Scientist: The target is the bacterial addiction module antidote protein HigA: MNKREIPLIHPGEILLEDWLKPLGISQYALAKAIDVPPRRINEIILGKRGISADTALRLGAFFNTDAQSWLNLQSHYDAETARIALAPTLAHIVPFRAAGTAASV

The starting minibinder is: SIDEIVKKGESLGPGWVIDLLYAALAEAEEKGEEELAKKLTEKIEEYKAMAEAEEKAEEERRQ

Co-folded model of the target and the binder:
Amino acid sequence: MNKREIPLIHPGEILLEDWLKPLGISQYALAKAIDVPPRRINEIILGKRGISADTALRLGAFFNTDAQSWLNLQSHYDAETARIALAPTLAHIVPFRAAGTAASV
Amino acid sequence: SIDEIVKKGESLGPGWVIDLLYAALAEAEEKGEEELAKKLTEKIEEYKAMAEAEEKAEEERRQ
């Protein structure tokens, strides 16, 4: 199945641009509201920290959204980042019981 | 500098100043600038105290 072309966007960018900025909420205010250290939110926004399950649940409770949506954003980011880094390695892995040699004739 | 960071955020309130200070702290720690990181941490605590004082004052006005 063709993968949708999606820009590689860290979940922290989504949090900042799609939630905090439009709502006028500072990172400090968010951290206080969901009872986490402000540094955790800052690192997520800067792209230095991923969204853990703990943080996803807290964001879901605060914004009245599904925590899974935050985790899906993080999983997509991690998979795409890894795929780019692993592309040469993945090219050499032979699929189990693949019929690929038949297609190369 | 710290003074420039405070100037950028001062009109928006202490929560926004704190945001900028944490961004600078992350950079200072990444570069190993220990004295700057210490000063930024102290400034962050100063602004957290200001934010808490404003919250208490607002709560008292609502009573």
């Amino acid at each position: 199945m063709n993968k949708r072309e999606i820009p590689l966007i860290h979940p922290g960018e989504i949090l900042l641009e799609d939630w905090l900025k439009p709502l006028g909420i500072s990172q400090y205010a968010l951290a206080k509201a969901i009872d986490v250290p402000p540094r955790r939110i800052n690192e997520i926004i800067l792209g230095k920290r991923g969204i853990s399950a703990d943080t996803a649940l807290r964001l879901g409770a605060f914004f009245n959204t599904d925590a899974q949506s935050w985790l899906n954003l993080q999983s997509h980011y991690d998979a795409e980042t890894a795929r780019i880094a692993l592309a040469p390695t993945l090219a050499h892995i032979v699929p189990f019981r693949a019929a690929g040699t038949a297609a190369s004739v | 500098s710290i003074d420039e960071i405070v100037k950028k955020g001062e009109s928006l309130g202490p929560g926004w100043v704190i945001d900028l200070l944490y961004a600078a702290l992350a950079e200072a720690e990444e570069k190993g600038e220990e004295e700057l990181a210490k000063k930024l941490t102290e400034k962050i605590e100063e602004y957290k105290a200001m934010a808490e004082a404003e919250e208490k004052a607002e709560e008292e006005r609502r009573q």

Colleague: All structures and binding outcomes here are predictions, with no measured affinities behind them.

Scientist: The first swap is Y22F. On the binder's second helix, Y22 rests against the target's P38, R39 and N42. What happens without its hydroxyl?

Colleague: The swap is predicted to be harmless but brings no gain, so the starting design remains the running best. F22 meets the same target residues, which suggests that this packing doesn't depend on the hydroxyl.

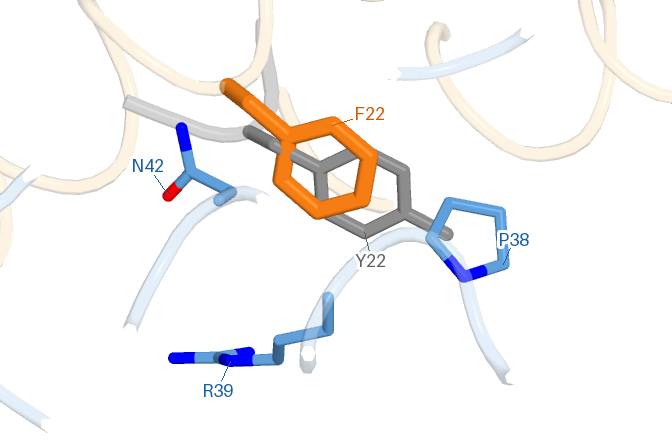
Y22F beside target P38, R39 and N42, with the old side chain gray, the new one orange and target residues blue. These views use one predicted model apiece and draw its polar contacts as dashes; the discussion ignores those that don't recur across predictions.

Scientist: A51, on the binder's third helix, lies against target Y28. How does A51R fare?

Colleague: It is predicted to be harmful, and alanine stays. The variant has no reliable placement on HigA, so its contacts are unknown. A long, charged arginine may not fit where a methyl group meets the ring.

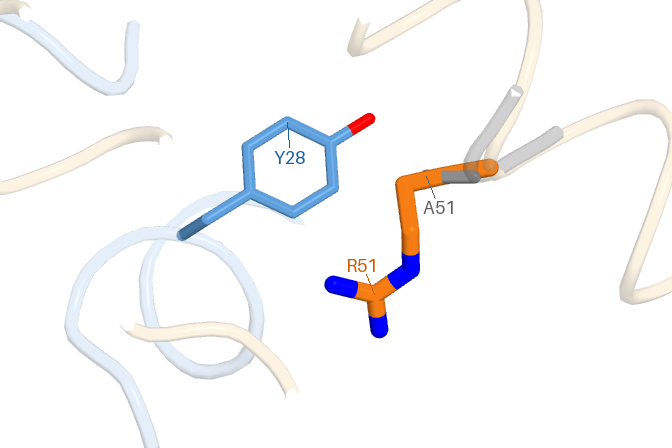
A51R laid onto the earlier design's pose, beside target Y28.

Scientist: Back at the binder tyrosine that covers target P38, R39 and N42, what about Y22R?

Colleague: Arginine there is predicted to be harmful, so Y22 is kept. No dependable bound arrangement emerges. The swap trades a ring for a positive charge near the target's own R39, so lost packing and repulsion are both plausible.

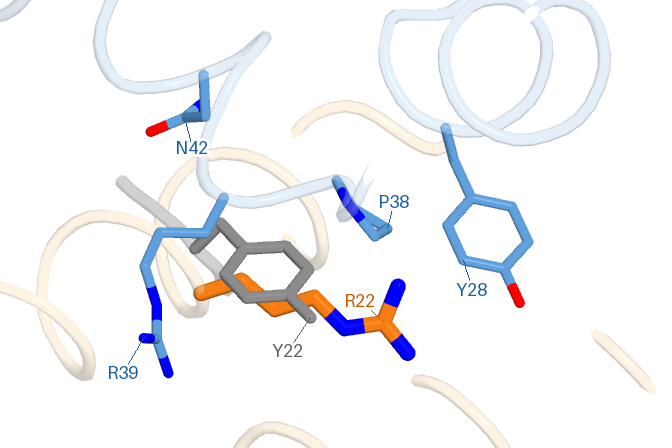
Y22R with target Y28, P38, R39 and N42.

Scientist: Next is D19S/A23G/E29D, all on the second helix. Binder D19 sits against target S26 and Q27 and hydrogen-bonds to the backbone of Q27 and Y28. A23 grazes target N42 and L46, and E29 forms a salt bridge with target R39.

Colleague: Together they are predicted to be harmful, and none is kept. The binding geometry is uncertain. Serine might lose the backbone bonds, glycine might loosen the helix, and aspartate might fall short of R39, but their effects can't be separated.

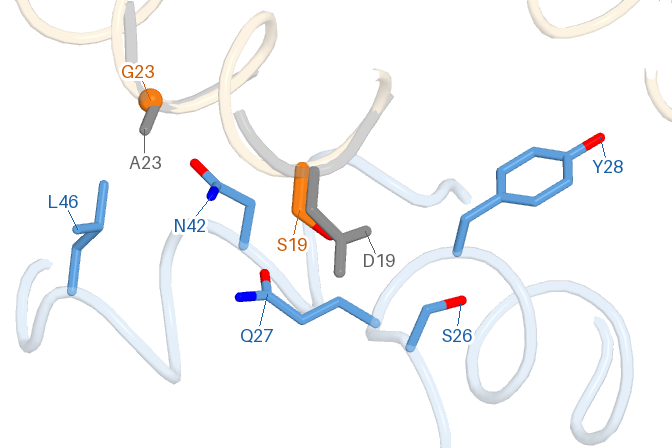
D19S and A23G laid onto the earlier pose, with target S26, Q27, Y28, N42 and L46.

Scientist: And I18V/D19Q/Y22I? Binder I18 leans on target Y28, D19 holds the neighboring target backbone, and Y22 covers the patch around target P38.

Colleague: This design is predicted to be harmful, leaving the running best unchanged. It can't be positioned with confidence. Glutamine is longer than aspartate and uncharged, so it may suit that backbone poorly, though either of the other swaps could contribute.

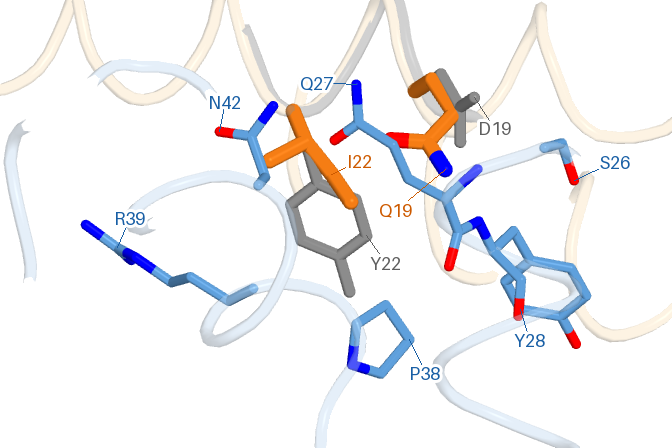
D19Q and Y22I overlaid on the earlier pose, with target S26, Q27, Y28, P38, R39 and N42.

Scientist: What does D19T do alone, replacing the aspartate bonded to the backbone of target Q27 and Y28?

Colleague: Threonine is predicted to be harmful, and D19 stays. There is no trustworthy complex to inspect. Backbone NH groups pair well with a carboxylate, and a neutral hydroxyl on a branched side chain is probably a poor substitute.

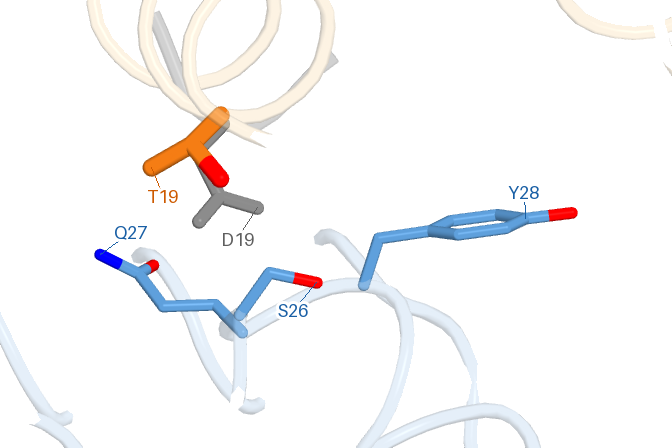
D19T laid onto the earlier pose, beside target S26, Q27 and Y28.

Scientist: Then comes G15I/I18L/E29K. G15, also on the binder's second helix, just brushes target S26 and Y28. I18 contacts that same Y28, and E29 pairs with target R39.

Colleague: The combination is predicted to be harmful and is dropped. How it would sit is unresolved. Lysine puts a like charge near R39, isoleucine adds bulk where glycine had no side chain, and leucine shifts a branch beside Y28. Any of these might matter.

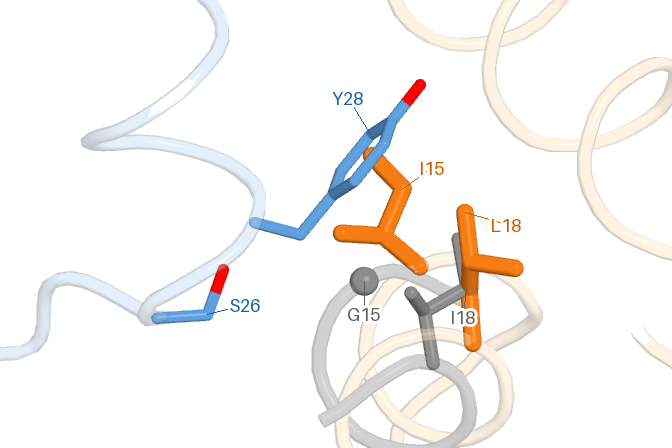
G15I and I18L overlaid on the earlier pose, near target S26 and Y28.

Scientist: How about G15F/I18V/L25D? Binder G15 and I18 are again the ones by target Y28, while L25, farther along the helix, skims target R39.

Colleague: These swaps are predicted to be harmful, so the starting design still stands. No convincing pose appears. Phenylalanine could crowd the target surface, or aspartate, which favors helices less than leucine does, could unsettle the binder.

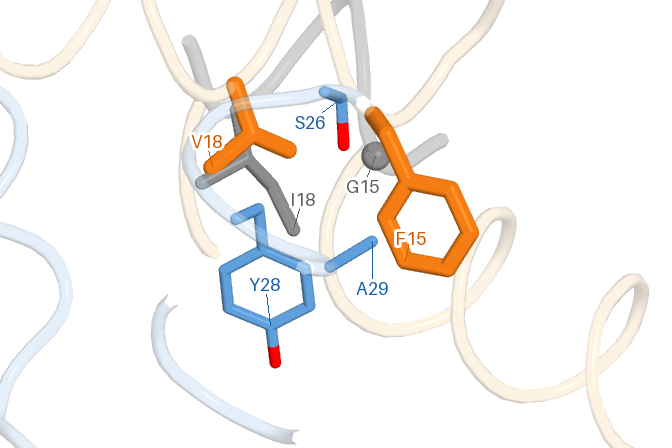
G15F and I18V with target S26, Y28 and A29.

Scientist: Binder E30, on the second helix, makes a salt bridge with K48 in a target loop. What comes of E30D?

Colleague: It is predicted to be helpful and becomes the running best. D30 keeps the bridge, while the binder's own K48 loses its packing against target Y28. Those contacts don't explain the gain, although a shorter side chain may give up less freedom on pairing.

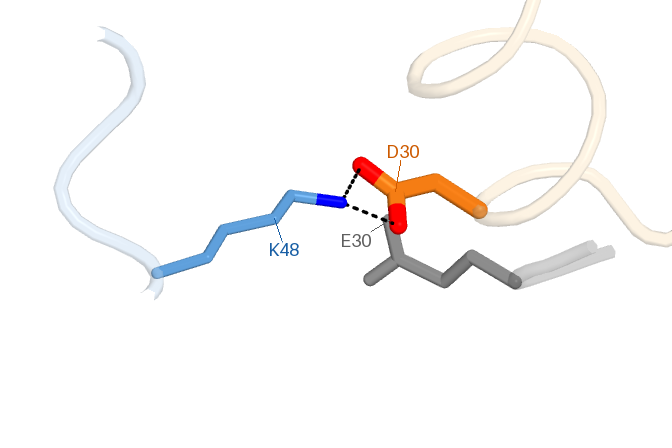
E30D beside target K48.

Scientist: With D30 in place, binder A23 only lightly touches target N42. What does A23T do?

Colleague: That swap is predicted to be very helpful, and it joins E30D in the running best. T23 hydrogen-bonds to N42. Its hydroxyl gives the asparagine amide a partner that alanine's methyl could not, which is the likely source of the large gain.

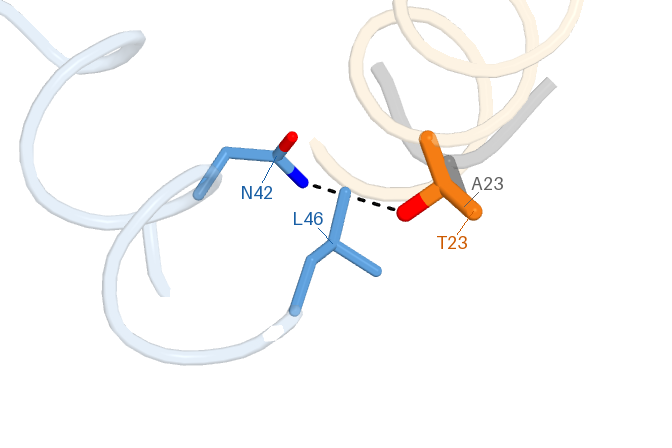
A23T with target N42 and L46.

Scientist: Now D19L, at the binder aspartate that nestles against target S26 and Q27 and bonds to the backbone there?

Colleague: Leucine is predicted to be very harmful, so D19 remains. The variant finds no settled position. Leucine has roughly aspartate's shape, but its side chain can't accept hydrogen bonds, suggesting that filling the space is not enough.

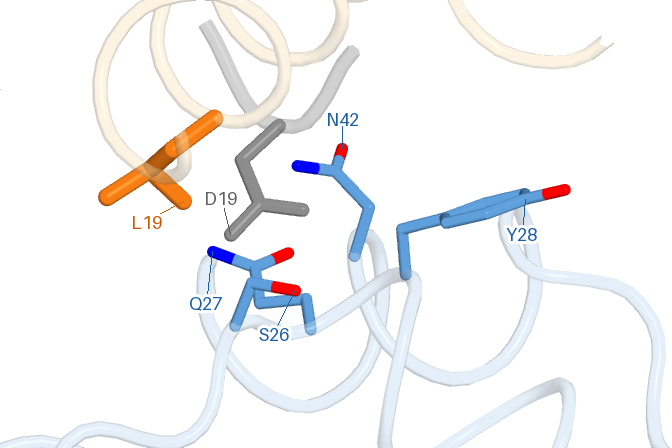
D19L laid onto the earlier pose, with target S26, Q27, Y28 and N42.

Scientist: In the running best, the binder's K48, on the third helix, again rests on target Y28. What about K48I?

Colleague: This one is predicted to be harmless, with no real advantage, and isn't adopted. I48 makes only glancing contact with Y28, so the lysine's packing seems to contribute little.

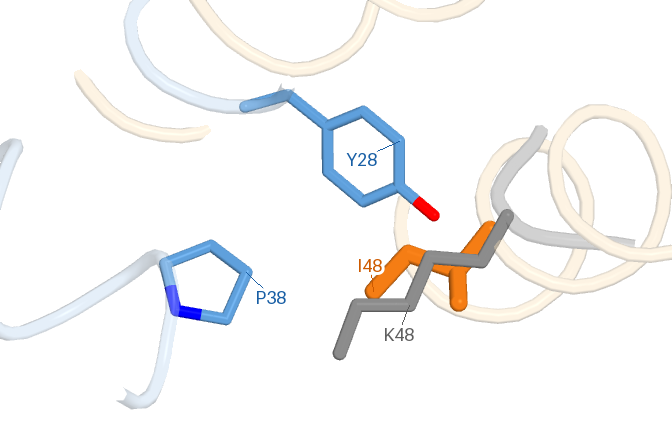
Binder K48I near target Y28 and P38.

Scientist: And S11K/I18V/K48I? S11, on the binder's first helix, has no lasting target contact, while binder I18 and K48 both lie against target Y28.

Colleague: The trio is predicted to be helpful, and all three swaps enter the running best. V18 and I48 both press against Y28, and K11 has no steady partner on the target. Perhaps the smaller valine lets isoleucine settle against the ring. But K48I alone made little difference and the others aren't tested singly, so the credit belongs to the set.

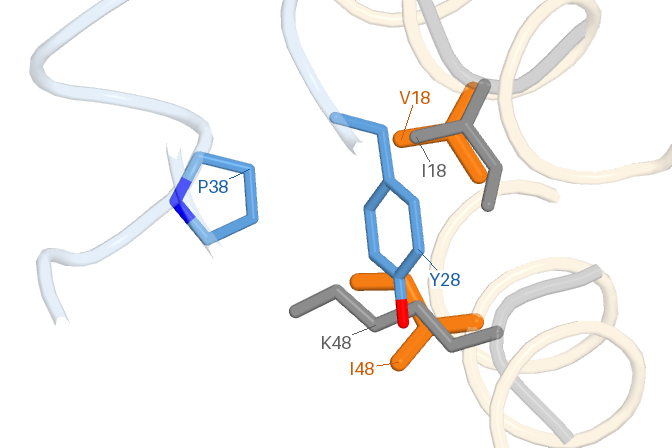
Binder K48I and I18V with target Y28 and P38.

Scientist: Binder Y22 still covers target P38, R39 and N42. How does Y22L compare?

Colleague: It is predicted to be harmless, about level with the running best, which keeps tyrosine. L22 reaches the same residues. Since phenylalanine is also tolerated and arginine is not, the position appears to need nonpolar bulk, with or without a ring.

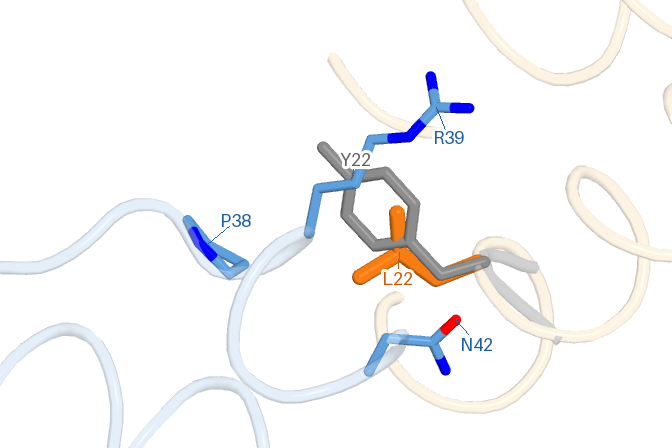
Y22L beside target P38, R39 and N42.

Scientist: Consider G15Y/D19R/D30E. Binder G15 brushes target S26 and Y28, D19 bonds to the backbone of target Q27 and Y28, and D30 pairs with target K48.

Colleague: That design is predicted to be very harmful, and nothing carries forward. Its placement is unreliable. Arginine's side chain donates hydrogen bonds where aspartate accepted them, tyrosine may crowd the interface, and D30E undoes an earlier gain. All three could share in the loss.

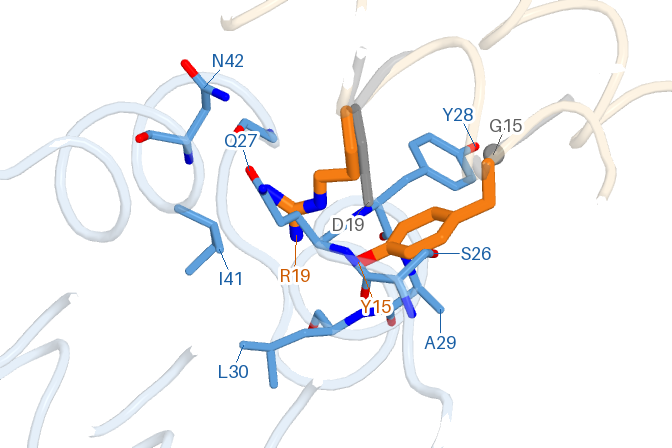
D19R and G15Y overlaid on the earlier pose, with target residues including S26, Q27, Y28, P38 and N42.

Scientist: W16, on the binder's second helix, lies across the target loop of G24, I25 and S26. What happens with W16S?

Colleague: Serine is predicted to be very harmful, so tryptophan stays. S16 only grazes S26, and the contacts with G24 and I25 disappear. The broad indole ring probably buries a stretch of loop that such a small side chain can't cover.

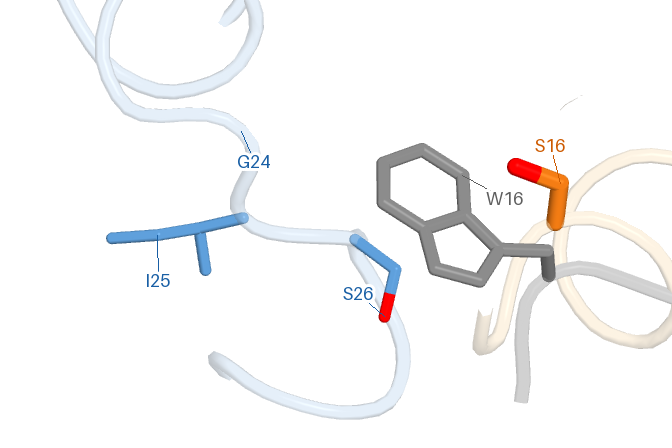
W16S with target G24, I25 and S26.

Scientist: Binder T23 hydrogen-bonds to target N42. What is the effect of T23D?

Colleague: The swap is predicted to be harmful, and T23 is retained. D23 still hydrogen-bonds to N42, so the contacts alone don't account for it. Partly burying a charge may cost more than burying threonine's hydroxyl and methyl.

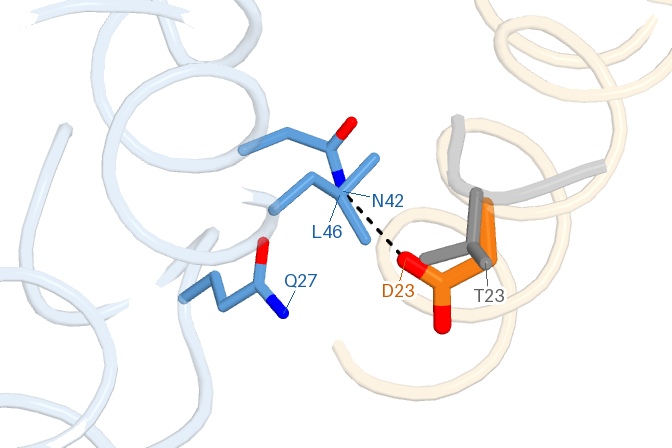
T23D with target Q27, N42 and L46.

Scientist: And E29W, where the binder's glutamate forms a salt bridge with target R39?

Colleague: Tryptophan here is predicted to be very harmful, so E29 stays. W29 scarcely reaches R39. An aromatic ring can stack on arginine, but this slight contact apparently does little to replace the charge pair.

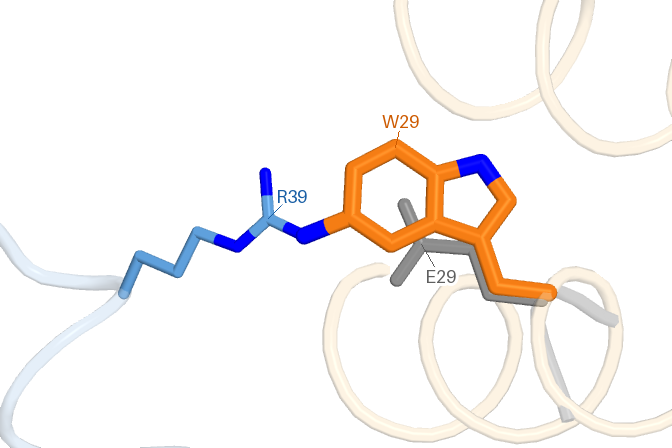
E29W beside target R39.

Scientist: Which design is best overall?

Colleague: The one carrying S11K/I18V/A23T/E30D/K48I. It is predicted to bind far better than the start, and its interface is modelled with confidence.

Its sequence is: SIDEIVKKGEKLGPGWVVDLLYTALAEAEDKGEEELAKKLTEKIEEYIAMAEAEEKAEEERRQ

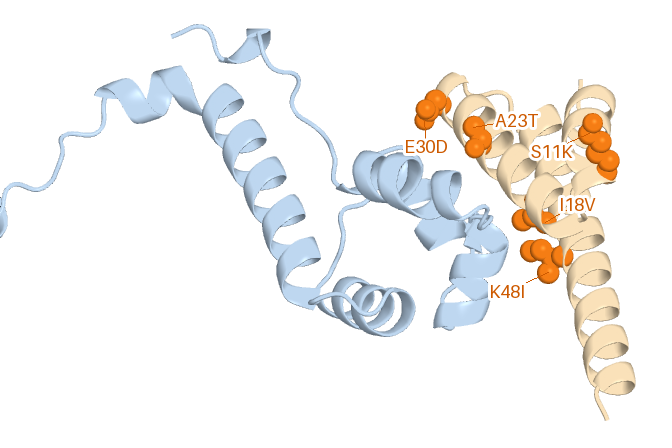
The whole final complex, with HigA pale blue, the binder pale orange and side chains that differ from the start as orange spheres.

Scientist: So what does HigA want from a binder?

Colleague: The predictions favor an interface carried mainly by the binder's second helix. It offers a broad side chain, W16, to the target's G24 to S26 loop, and a short carboxylate, D19, to the backbone of target Q27 and Y28. Binder position 22 can be tyrosine, phenylalanine or leucine against target P38, R39 and N42. Next to it, a small, neutral hydrogen-bonding residue, T23, suits target N42.

They also favor acids opposite the target's positive charges: binder E29 with R39, D30 with target K48, and E52 with target K32, although that last pair is never varied. Around target Y28, the best design has compact nonpolar side chains in binder V18, I48 and A51, with the first two supported only as a set with K11.

The predictions argue against replacing binder D19, shrinking W16 to serine, trading E29's charge for tryptophan, or placing arginine at 22 or 51 or aspartate at 23. Bulk at binder position 15 is also suspect, but it appears only alongside other swaps, so that warning is less certain.